Student: Which surface does this 85-residue minibinder cover on the putative glutathione S-transferase from Leptospira?

The target is: MYGLYSHPNSTYSKRVHIYLQYRNLEYETIHVALDKLENRKKTFLAINPYGKVPVLKEGEFLLSESSAIIRYLEEKHSFPNPLFPADLKERALFNQWINQCESEFCFPGSVIYFSKKFIPEEKWETKRMKDSAKRIGRHFDILEQVLNTNQYLIGNQFGLLEILYAPFIEHYEMMDTKVPKSVEDWIHRVMEEPSVKKVLKT

The starting binder is: GPLTFREHLAHFRELAAADPNGSEVQSLIRILETLIRLADAYENGDDDPDAVPPEEAVDLFLDFVEQNPGVQDSELAAALFTVDN

This is the structural model for those sequences.
């Protein structure tokens, strides 16, 4: 029986929710009231000293970091169609891509998303937003090279990378950058996955 | 320059009025209401164990935004937010 310390508006928590739904793993959602600073109290800091969600609970075992949680669960259950490669070099390149997903897409994308959603336009940090859009555009050009000949980033099937992108990539239209056709088609395929639709549409 | 917590709260309330089911902006409203109260308690010398100095209230807001919705640029967040009574 798994527990997931989570908050409904935590984008990183959505990654783990999507994975758990995709694999049909049974779990309990343990709400953390971030808006009441529950994550800063001693009781939660004993669970994660960084005061962040998500955190996986398995008995006394506690594991933070969304990509680490998903990899742990995927390795533990030995599913017949693994979401990440077994070969050492392929796994190393997969791990490299996880970091690039964060640095080259998720981080700059969050700048644009937050600004456009919640900040009055006259207060936008316009140069930072333009630099973020340029960085995302470069990343999309790199993804295009793979997606021109593959439906998905690794192994031509929906995988762990798609789960990591999904909660961030759903906002691609506001990112003020050209989206190559193969990348846009891939985004649509990711958004149509039942586990993704269930978590992101709620 | 940056907007104060109270100015951001007013803006978030306008956004919430335009989208009553927007859970993200509702969370932003709740965290700002909490932090304003705790910073006021500190400045008033209240015996509230949760009271925080205004500088710490800004840091706590930045920590919240980093998780919700996920802004990973602390310099951007610091440029957009300040506490001003």
């Amino acid at each position: 029986m798994y527990g997931l310390y989570s908050h409904p508006n935590s984008t990183y928590s959505k990654r783990v929710h999507i994975y758990l739904q995709y694999r049909n793993l049974e779990y309990e959602t343990i709400h953390v009231a971030l808006d009441k600073l529950e994550n800063r109290k001693k009781t939660f800091l004993a669970i994660n000293p960084y005061g962040k969600v998500p955190v996986l609970k398995e008995g006394e075992f506690l594991l933070s970091e969304s990509s680490a949680i998903i990899r742990y669960l995927e390795e533990k259950h030995s599913f017949p169609n693994p979401l990440f490669p077994a070969d050492l070099k392929e796994r190393a390149l997969f791990n490299q891509w996880i970091n690039q997903c964060e640095s080259e897409f998720c981080f700059p994308g969050s700048v644009i998303y937050f600004s456009k959603k919640f900040i009055p336009e006259e207060k936008w940090e316009t140069k930072r937003m333009k630099d973020s859009a340029k960085r995302i555009g470069r990343h999309f050009d790199i993804l295009e090279q793979v997606l021109n000949t593959n439906q998905y980033l690794i192994g031509n099937q929906f995988g762990l990378l798609e789960i990591l992108y999904a909660p961030f990539i759903e906002h691609y239209e506001m990112m003020d950058t050209k989206v190559p056709k193969s990348v846009e088609d891939w985004i649509h395929r990711v958004m149509e996955e039942p586990s993704v639709k269930k978590v992101l549409k709620t | 320059g940056p907007l104060t917590f109270r100015e951001h709260l007013a803006h978030f309330r306008e956004l919430a009025a335009a989208d009553p089911n927007g859970s993200e902006v509702q969370s932003l409203i709740r965290i700002l209401e909490t932090l304003i109260r705790l910073a006021d308690a500190y400045e008033n010398g209240d015996d509230d164990p949760d009271a925080v100095p205004p500088e710490e209230a800004v840091d706590l807001f930045l920590d919240f935004v980093e998780q919700n919705p996920g802004v990973q640029d602390s310099e951007l967040a610091a440029a957009l937010f300040t506490v001003d009574n």

Tutor: It covers the target's helical stretch around Y113, F114 and F118, the loop around N9, and the region from L34 to R40. Every structure and outcome here is computed, with no experimental check.

Student: Binder F64 rests against target L34 and D35. With F64H, should we expect an improvement?

Tutor: No, expect no meaningful change. Histidine touches the same residues, so another flat ring seems acceptable. The starting binder remains our reference, the best design so far, on which each mutant is built.

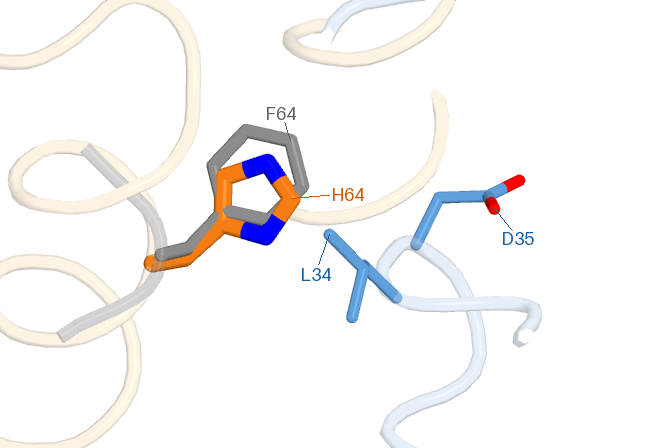
F64H beside target L34 and D35, with the old side chain gray, the new one orange and target residues blue. Each close-up shows one of several predicted models, with close polar atoms joined by dashes; the text counts only contacts that most of the models share.

Student: How would you describe the impact of F64I, at that same spot?

Tutor: Strongly negative, most likely. Isoleucine meets target L37 instead of L34 and D35, while binder I31 loses L37. A branched side chain probably cannot fill the space as a ring does.

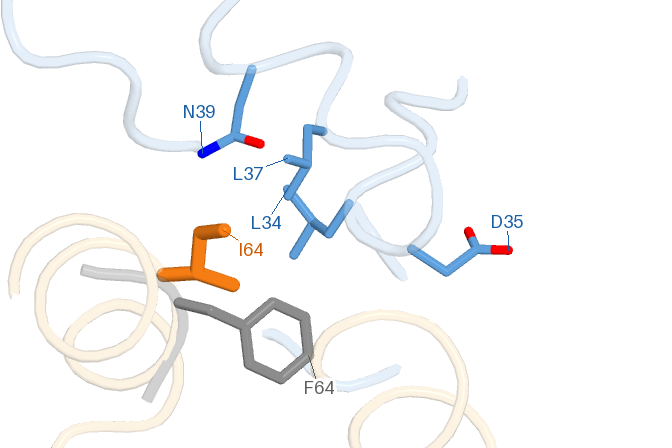
F64I with target L34, D35, L37 and N39.

Student: Binder I31 lies against target D35 and L37. Does I31N gain or lose affinity?

Tutor: It is predicted to lose affinity. Asparagine keeps only D35, suggesting that the nonpolar contact with L37 matters.

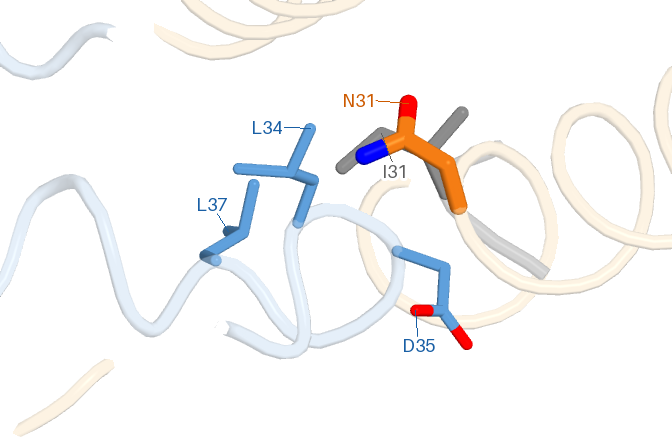
I31N with target L34, D35 and L37.

Student: Binder S27 hydrogen-bonds to target N9. Does S27D favour or disfavour complex formation?

Tutor: The prediction favours it, so this mutant becomes the reference. Aspartate keeps that bond, perhaps as a better acceptor. Elsewhere, binder P69 gains a backbone hydrogen bond with target T11, and binder F81 reaches target I119.

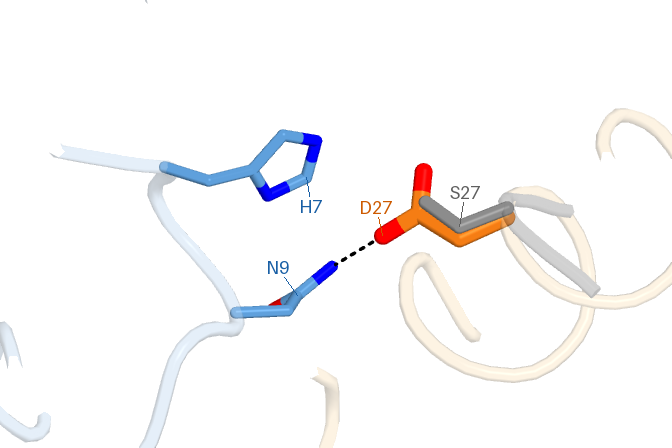
S27D with target H7 and N9.

Student: Binder L60 touches target L37 and R40. Should we expect L60F to help?

Tutor: No, expect a decline. Phenylalanine keeps both partners, but hydrogen bonds to target N39 and T11 disappear elsewhere. Its bulk may shift the binder.

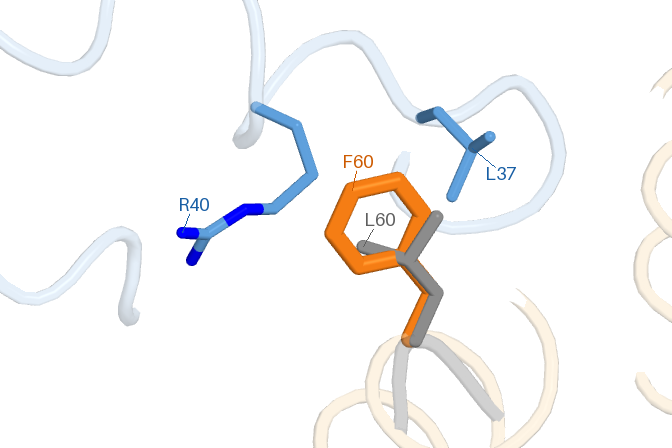
L60F with target L37 and R40.

Student: Binder D27 bonds to target N9. What impact would D27K have?

Tutor: A severely negative one, most likely. The binder can no longer be placed reliably, so there are no contacts to interpret. Lysine's length or positive charge may be at fault.

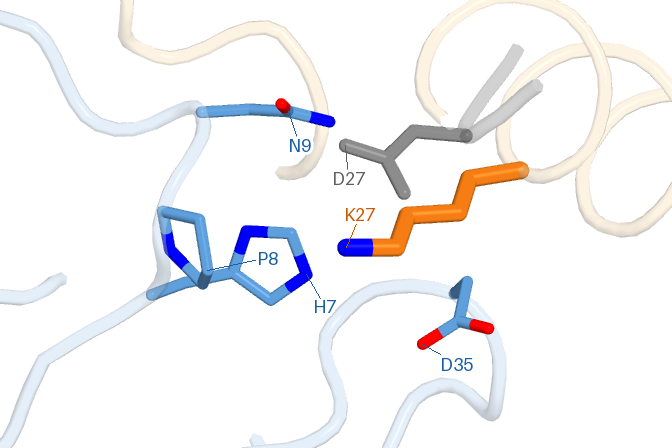
D27K with target H7, P8, N9 and D35.

Student: Back to binder I31, against target D35 and L37. Does I31Q gain or lose affinity?

Tutor: Predicted affinity falls sharply. Glutamine only grazes target L34 and D35, and binder L60 also loses target L37. As with asparagine, a polar amide seems a poor substitute for a hydrophobic side chain.

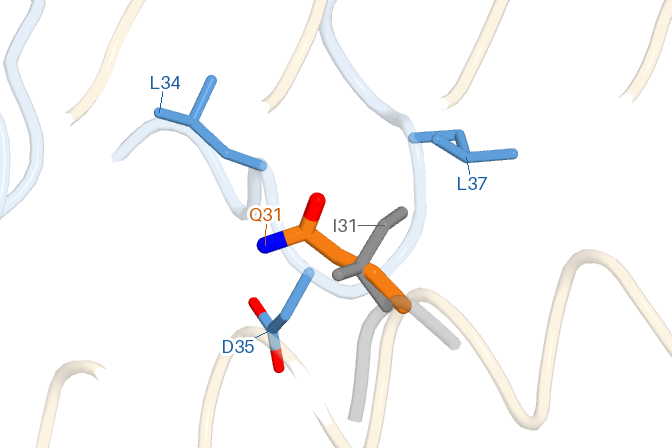
I31Q with target L34, D35 and L37.

Student: Binder R30 forms a salt bridge with target D35. Is complex formation favoured by R30E?

Tutor: Disfavoured, as modelled. Glutamate pairs with target K36, but it and binder D27 both sit near the negative target D35. Repulsion probably outweighs the new bridge.

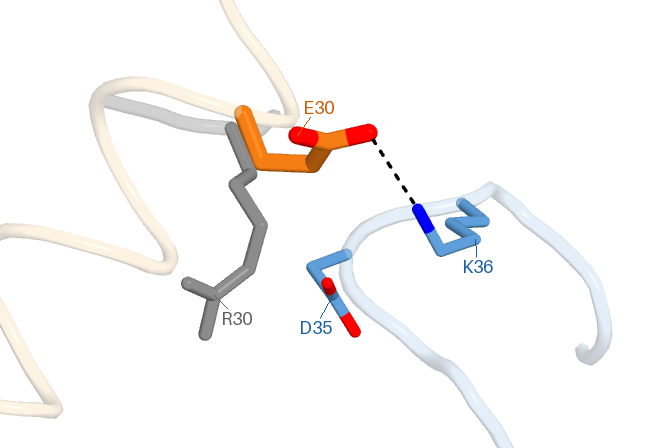
R30E with target D35 and K36.

Student: Binder G22, in a loop, has no lasting contact with the target. Should G22D improve things?

Tutor: Yes, improvement is expected, and it joins S27D in the reference. Aspartate forms a salt bridge with target K117, and binder V25 meets target F118. The charge pair plausibly anchors this loop.

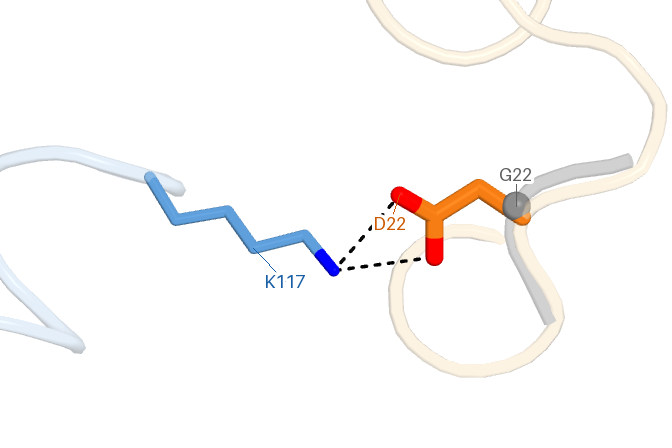
G22D with target K117.

Student: Binder L80 leans on target I119. How would L80R affect binding?

Tutor: Negatively, most likely. Arginine bridges to target E125 instead, while hydrogen bonds to target D35 and T11 vanish elsewhere. The new pairing apparently cannot repay those losses and the missing hydrophobic contact.

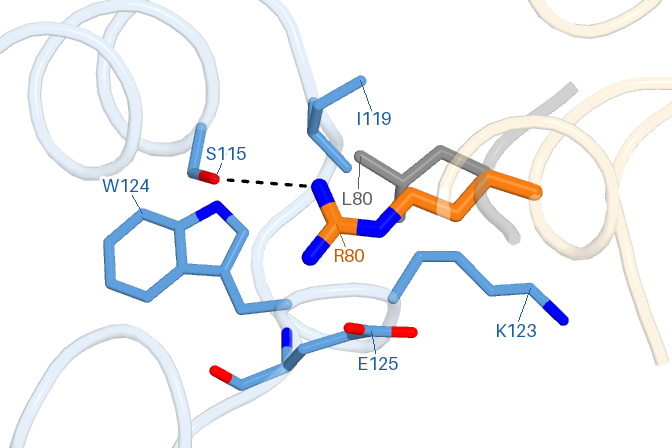
L80R with target S115, I119, K123, W124 and E125.

Student: Binder L76 nestles among target V111, E125 and R128. Does L76E gain or lose affinity?

Tutor: It loses computed affinity. Glutamate bridges to R128 but leaves V111 and approaches the like-charged E125, which may make this a poor exchange.

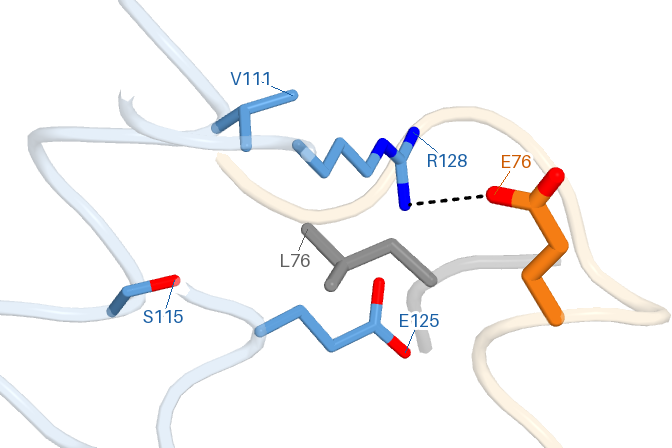
L76E with target V111, S115, E125 and R128.

Student: Binder P69 touches target Y113, F114 and F118, and its backbone bonds to target T11. Does P69F favour the complex?

Tutor: It does in the prediction, and the reference takes on this replacement. Phenylalanine meets the same aromatic residues, probably more fully, and its backbone now bonds to target S110. Binder D27 also gains a hydrogen bond to target H7.

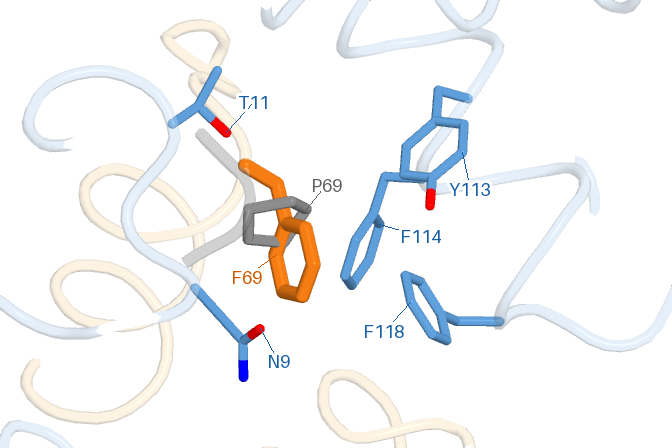
P69F with target N9, T11, Y113, F114 and F118.

Student: Binder D27 now bonds to target H7 and N9, near target D35. Should we expect D27H to do better?

Tutor: No, expect little change, so aspartate stays. Histidine bonds to H7 and lies against target N9, L34 and D35. Negative charge therefore seems optional, with broader contact perhaps offsetting the lost N9 bond.

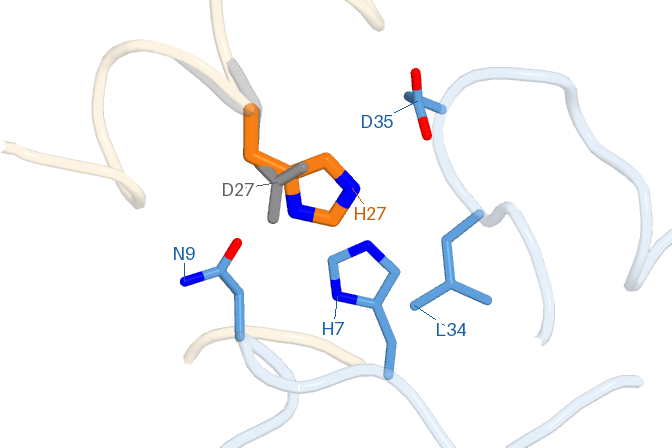
D27H with target H7, N9, L34 and D35.

Student: Binder E66 makes a salt bridge with target K52. What is the impact of E66K?

Tutor: Negligible, most likely, and the reference keeps glutamate. Lysine gives up the bridge and merely brushes target Y12, so that pair appears to contribute little.

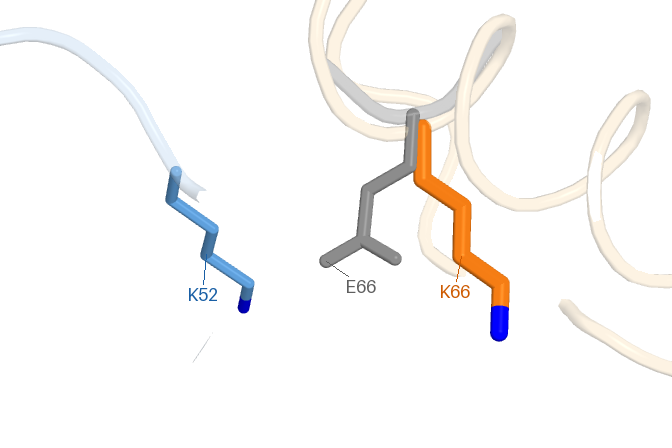
E66K with target K52.

Student: Returning to binder L76, against target V111, E125 and R128, does L76D gain or lose affinity?

Tutor: Neither: predicted affinity is about the same, and leucine stays. Aspartate loses the packing and sits near E125's negative charge, but binder V71, Q72 and L80 pick up target V111, R128 and E125, respectively. That may compensate, though the contacts do not fully explain why aspartate is tolerated and glutamate is not.

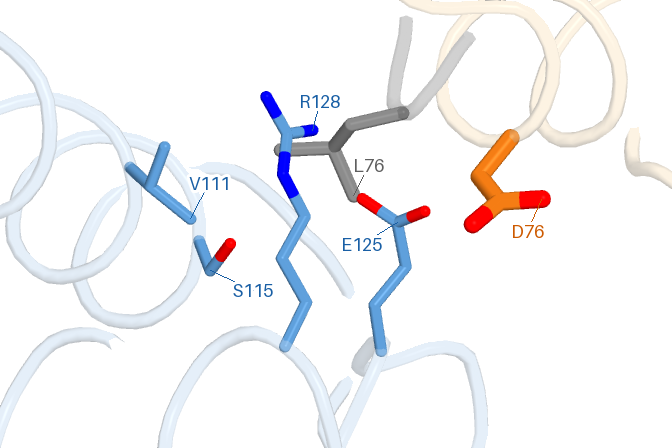
L76D with target V111, S115, E125 and R128.

Student: Which design comes out best overall?

Tutor: G22D+S27D+P69F, which is predicted to be far better than the start, with a confidently modelled interface.

Its sequence is: GPLTFREHLAHFRELAAADPNDSEVQDLIRILETLIRLADAYENGDDDPDAVPPEEAVDLFLDFVEQNFGVQDSELAAALFTVDN

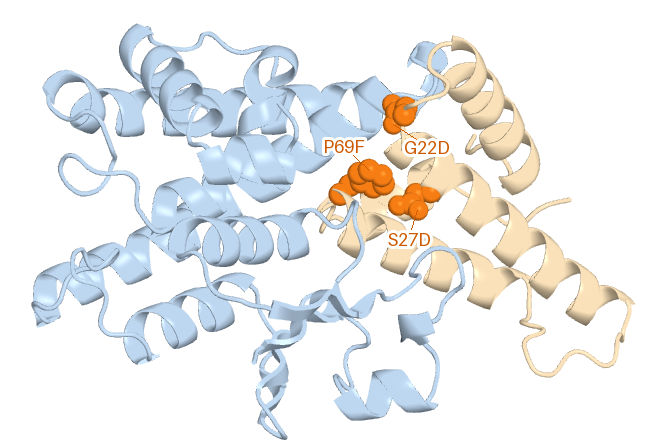
The final complex, with the target pale blue, the binder pale orange and the G22D+S27D+P69F side chains as orange spheres.

Student: So what does this target want from a binder?

Tutor: The predictions favour nonpolar packing supported by well-placed polar groups. On the binder, that means phenylalanine at 69 against target Y113, F114 and F118, a flat ring at 64 beside target L34, I31 and L60 against target L37, and L80 against target I119. They also favour aspartate at 22 facing target K117, arginine at 30 facing target D35, and aspartate or histidine at 27 beside target H7 and N9.

They argue against giving the binder polar amides at 31, isoleucine at 64, phenylalanine at 60, lysine at 27 or glutamate at 30. They also disfavour trading leucine's packing for a salt bridge at binder positions 76 and 80.